Nanobody variants against regulatory protein RecX

The target was regulatory protein RecX from Nevskiaceae.

Target sequence: MTPEAARLKAMRLLGRREHSAWQLSRKLKAKGVESEVAEEVIGSLADSGWQSDPRYAEALIRSRIAQGHGPLRIRAELSVAGLDESLIREALDAADCDWTALAVETQARKFGGPPTNLAEKQKQYRGLAQRGFTGEQIRAALKGDFDQDD

Starting nanobody, numbered sequentially along the chain: EVQLVESGGGVVQPGGSLRLSCAASGFTVSRAVSYWYRQAAGIERELIASIYVKGITEYVDSVKGRFTISRDNSENTMYLQMNSLRAEDTGLYYCASTVGPDDDPDFIFDDYWGQGTLVTVSS

All structures and outcomes described here were predicted by computation, and none was measured in an experiment.

The first variant was V53I, in CDR2 of the binder. V53 lay against target S79 and V80, and its backbone formed a hydrogen bond to S79. Compared with the starting design, the predicted outcome for binding was a large loss, and the change was dropped. The variant could not be placed reliably on the target, so its contacts were unknown. One possibility was that the site had no room for isoleucine's extra carbon.

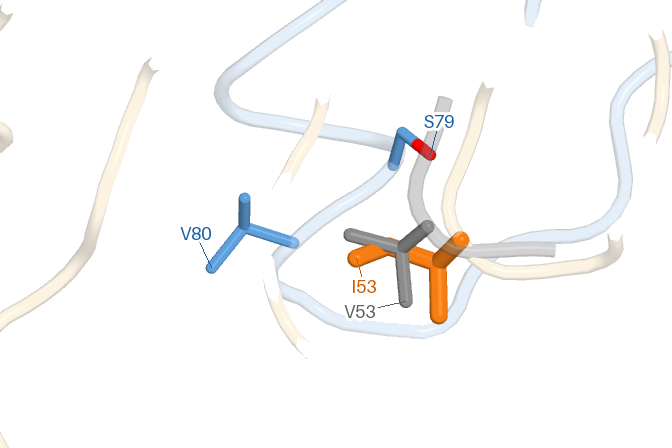
V53I beside target S79 and V80, with the old side chain in gray, the new one in orange and target residues in blue. Here and below, any dashes link polar atoms that lie close in one sampled model; the text goes by what most predictions agree on, which may be fewer bonds.

V53N replaced the same valine, next to target S79 and V80, with a polar residue of similar size. This change greatly weakened the modelled interaction, and the starting design remained the current lead. Again no dependable bound structure emerged. Taken with V53I, the result suggested that both the shape and the nonpolar character of valine mattered.

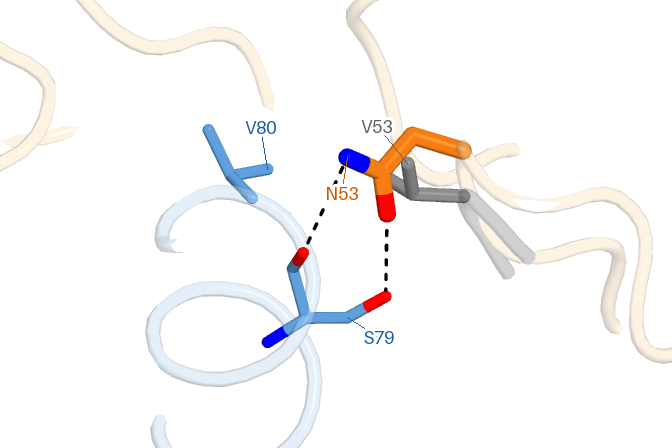
V53N, shown with target S79 and V80.

P101R changed a CDR3 proline that had no consistent contact with the target. The prediction was much improved binding, and this variant became the current lead. R101 had no lasting contact either, but binder F107 now rested against target W22 and Q23. The benefit was probably indirect: removing proline's backbone constraint may have let the loop bring its phenylalanine onto the target helix.

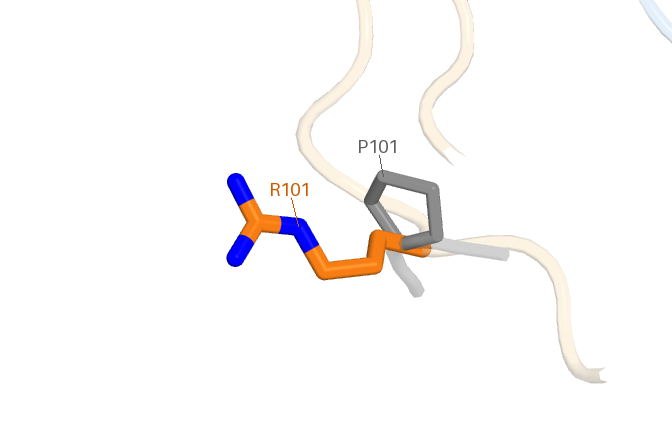
P101R, with no target residue near enough to be drawn.

D104I exchanged a CDR3 aspartate, also without a regular partner on the target, for a hydrophobic residue. With this change, the complex was expected to be about as stable as before, so the current lead kept D104. The isoleucine did not engage the target, which probably explained why losing the charge mattered so little.

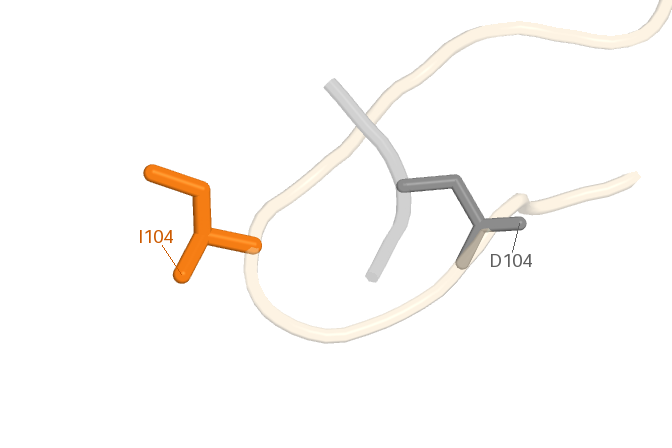
D104I, with the old binder overlaid on the new pose and no target residue close enough to show.

G100R put a long, positive side chain on a CDR3 glycine that only grazed target V80. Against the current lead, the computed outcome was a large loss of binding, and glycine was retained. R100 reached target W22, R26 and V80, bringing its charge close to that of R26, while binder D102 lost its salt bridge to R26. Repulsion and the broken ion pair probably outweighed the added packing.

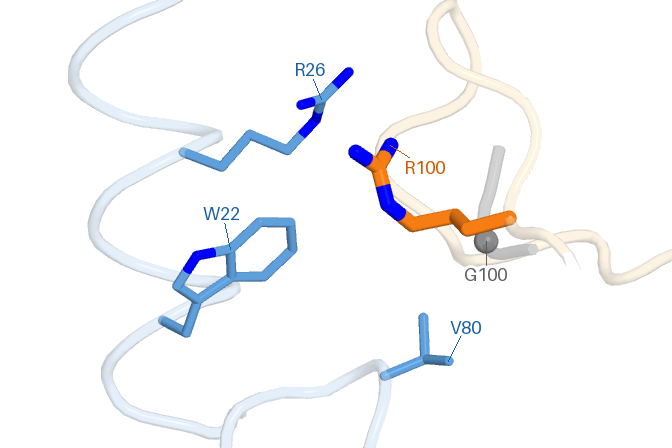
G100R, shown with target W22, R26 and V80.

T98L altered a CDR3 threonine that sat against target A76. It strengthened the predicted interaction and was carried forward, making P101R/T98L the current lead. L98 covered target E77 and V80 as well as A76. Binder V33 gained contact with target V80, and binder Y52 with target A76. Binder L47 left target L72, binder K54 lost its hydrogen bond to the backbone of target G82, and binder E58 no longer sat near the like charge of target E85. Leucine probably suited the nonpolar patch around A76 and V80 better than the shorter, polar threonine.

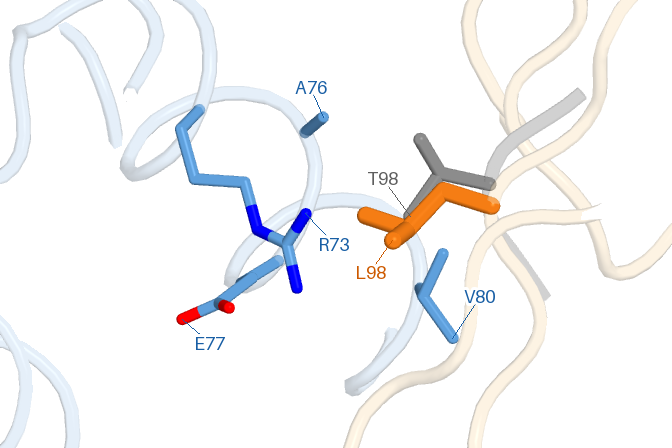
T98L, shown with target R73, A76, E77 and V80.

P105G replaced a CDR3 proline whose backbone was hydrogen-bonded to target R17. Modelling indicated improved binding, and the current lead became T98L/P101R/P105G. The G105 backbone bonded to both R17 and K27 of the target. Binder Y52 also picked up contact with target E85, and binder F107 with target V80. Glycine's flexibility may have let the loop turn its backbone toward these basic side chains.

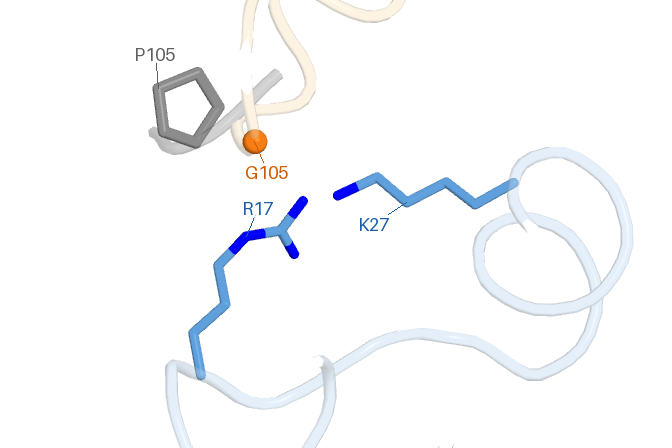
P105G, shown with target R17 and K27.

T28S removed a methyl group from a CDR1 threonine that made no sustained contact with the target. The complex was predicted to be about as stable with serine, and the change was not kept. S28 likewise stayed out of the interface, so the methyl group probably had little to contribute.

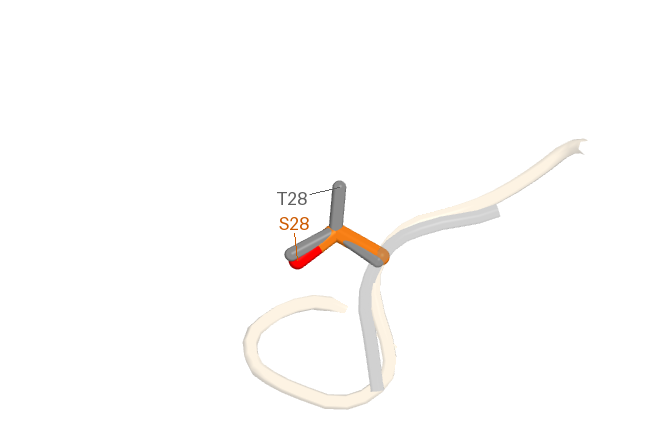
T28S, with no target residue within drawing distance.

I56V shortened a CDR2 side chain that leaned on target E85. Relative to the current lead, the predicted binding outcome was a wash, and I56 stayed. Valine still reached E85, which suggested that the smaller branched residue was enough for this contact.

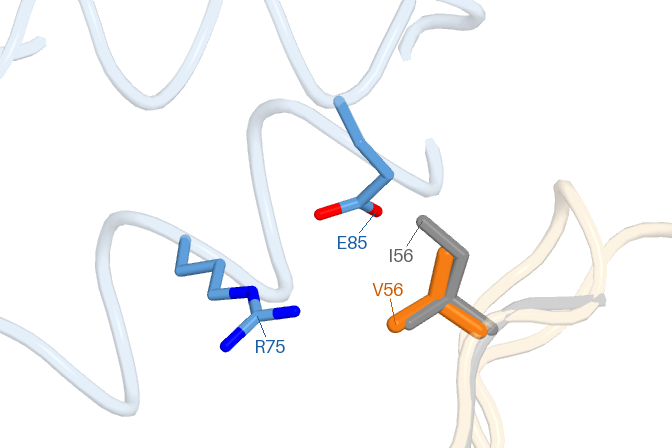
I56V, shown with target R75 and E85.

G100K placed lysine at the CDR3 glycine that lightly brushed target V80. The change weakened the computed interaction and was set aside. K100 lay against target W22 and V80. Binder F107 moved from target W22 to Y56, A59 and L60, while binder E44 lost contact with target Q122 and binder Y52 with target E85. Lysine seemed to displace F107 from W22. Both replacements for G100 were long and positive, so the effects of bulk and charge could not be separated.

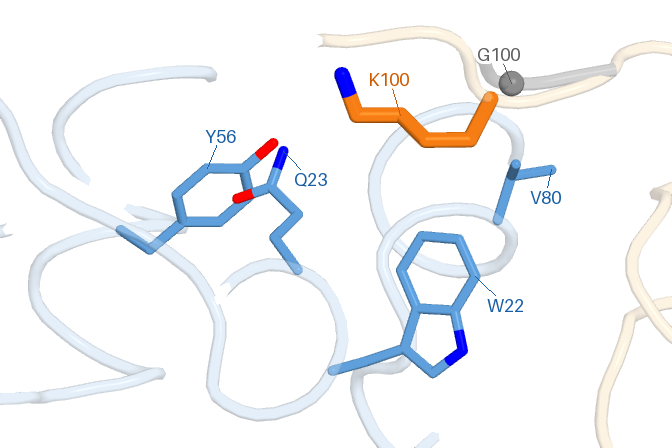
G100K, shown with target W22, Q23, Y56 and V80.

R31Y changed a CDR1 arginine that rested on target W22 and formed a hydrogen bond to the backbone of target V80. Predicted binding was essentially unaltered, and the current lead stood. Tyrosine only skimmed W22 and V80, and the backbone hydrogen bond from binder F109 to target R73 disappeared. The contacts did not explain why these losses cost so little.

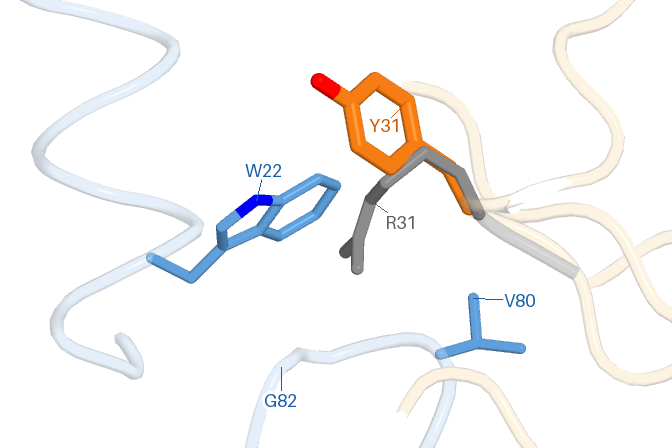
R31Y, shown with target W22, V80 and G82.

L98W enlarged the CDR3 leucine that covered target A76, E77 and V80. With tryptophan there, the complex was expected to be far less stable, so leucine was kept. W98 contacted target L72, R73 and A76, leaving E77 and V80. Binder V33, Y52 and E58 lost their packing against target V80, A76 and R75, respectively. Binder L47 and K54 regained their contacts with target L72 and G82, and binder D102 formed a salt bridge with target R17, but these did not compensate. The ring was probably too large for the space that leucine filled and shifted the surrounding interface.

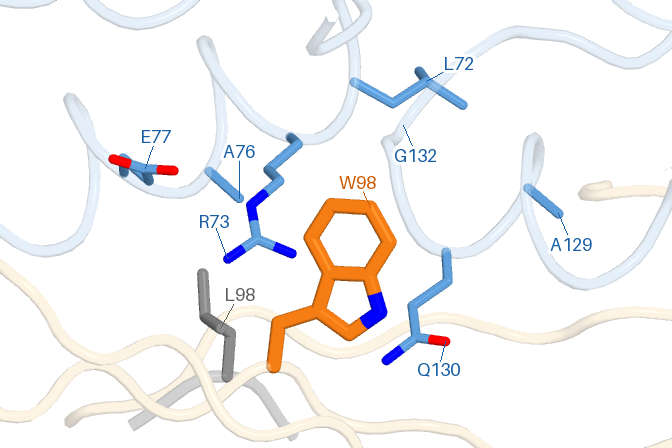
L98W, shown with target L72, R73, A76, E77, A129, Q130 and G132.

T28A removed both the hydroxyl and the methyl group from the CDR1 threonine that lay outside the interface. The computed result was neither a gain nor a loss in binding, and the current lead was unchanged. Alanine found no stable partner on the target. As with serine, this suggested that the position tolerated small side chains.

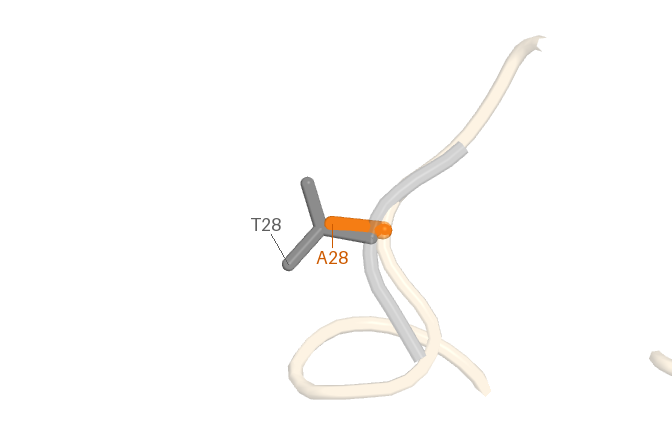
T28A, with no target residue close enough to appear.

F109W enlarged a CDR3 phenylalanine that lay against target E77 and V80 and bonded through its backbone to target R73. It left the predicted strength of the interaction about the same and was not adopted. W109 kept the packing against E77 and V80, reached target L60 and formed a hydrogen bond to the E77 backbone, but lost the bond to R73. The site appeared to accept either aromatic ring, with gains and losses roughly cancelling.

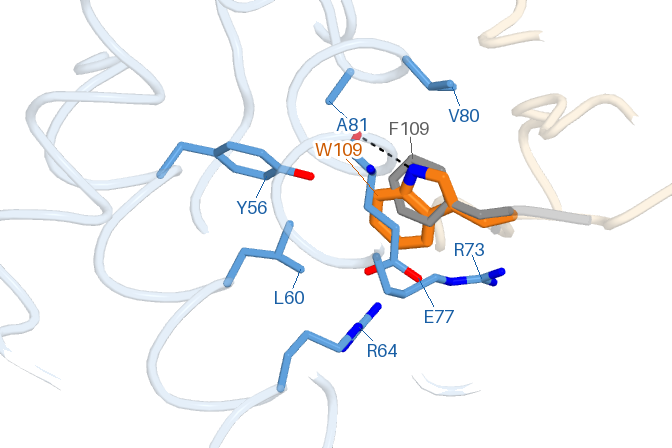
F109W, shown with target Y56, L60, R64, R73, E77, V80 and A81.

Y52E put an acidic residue in place of the CDR2 tyrosine that spanned target R75, A76, S79 and E85. The prediction was severely impaired binding, and tyrosine was retained. E52 formed a salt bridge with R75 and packed against that residue alone, while binder E58 lost its own packing there. The new ion pair apparently could not replace the broad surface of the aromatic ring.

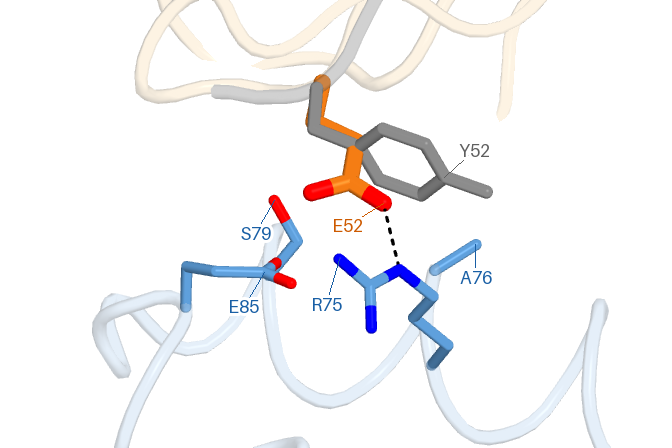
Y52E, shown with target R75, A76, S79 and E85.

R31D reversed the charge of the CDR1 arginine that contacted target W22 and the backbone of target V80. The modelled complex was about as stable as that of the current lead, which kept R31. Aspartate made only a glancing contact with V80. Since tyrosine had also been tolerated, the arginine's contacts probably added little overall.

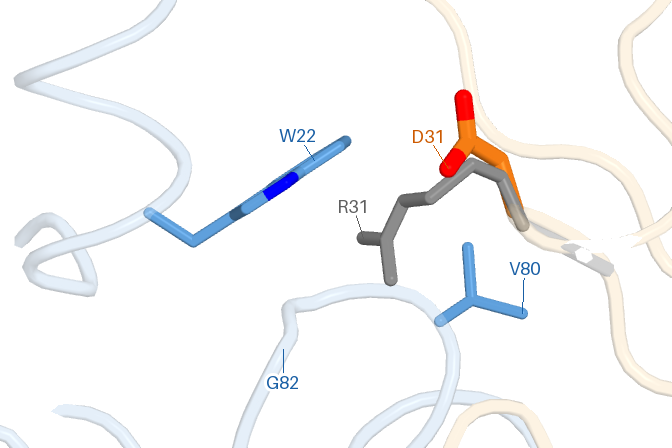
R31D, shown with target W22, V80 and G82.

V53N was tried again, now in the T98L/P101R/P105G lead, where binder V53 still lay against target S79 and V80 and bonded through its backbone to S79. The predicted outcome was a large loss of binding, and valine stayed. N53 kept the contacts with S79 and added a hydrogen bond to its backbone, but no longer touched V80. Binder R31 lost its bond to the V80 backbone, and binder Y52 lost contact with target E85. The extra hydrogen bond seemed a poor substitute for valine's close nonpolar fit.

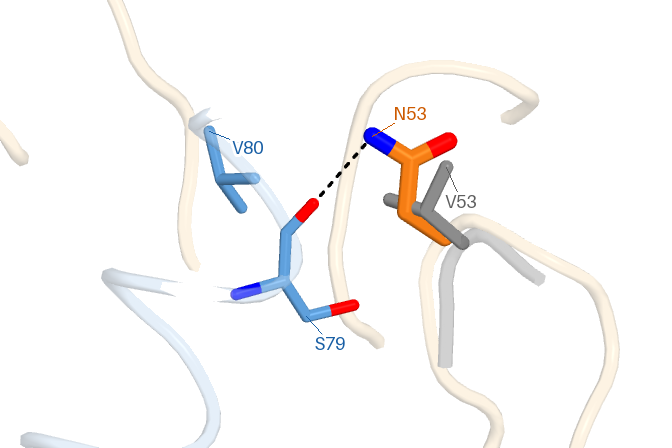
V53N in the T98L/P101R/P105G background, shown with target S79 and V80.

The best design overall was T98L/P101R/P105G. It ranked far above the starting nanobody, and its interface was predicted with confidence.

Final sequence: EVQLVESGGGVVQPGGSLRLSCAASGFTVSRAVSYWYRQAAGIERELIASIYVKGITEYVDSVKGRFTISRDNSENTMYLQMNSLRAEDTGLYYCASLVGRDDDGDFIFDDYWGQGTLVTVSS

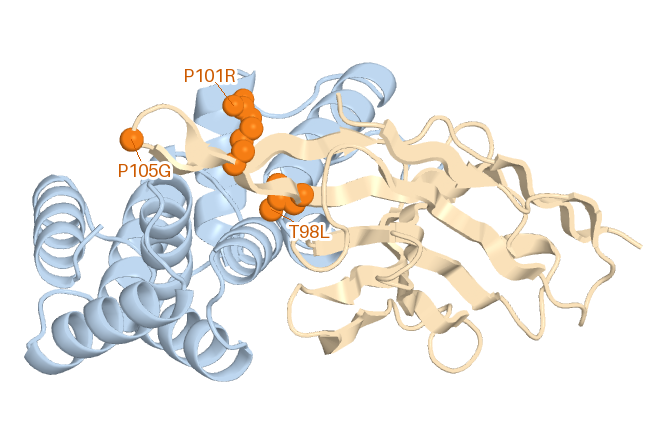
The whole final complex, with the target in pale blue, the binder in pale orange and the side chains that differ from the start as orange spheres.

The predictions favored a binder that covered target A76, S79 and V80 with well-fitted, largely nonpolar side chains. That meant valine at binder position 53, the broad tyrosine ring at 52 and leucine at 98, supported by V33 and by either phenylalanine or tryptophan at 109. In CDR3 they favored glycine at 100, and arginine at 101 and glycine at 105 in place of the prolines. These residues probably acted through loop shape, letting binder F107 lie against target W22, Q23 and V80 and the binder G105 backbone reach target R17 and K27.

Around this core, the favored design formed salt bridges from binder E44, E58, D102, D106 and D111 to target R126, R75, R26, R17 and R73, respectively, and from binder K54 to target D84. None of these binder residues was varied, so their individual worth remained untested. The changes tried at binder positions 28, 31, 56 and 104 made little difference. The predictions argued against long positive side chains at 100, tryptophan at 98, isoleucine or asparagine at 53, and glutamate at 52. At both 52 and 53, a new salt bridge or hydrogen bond did not make up for lost packing in the modelled complex.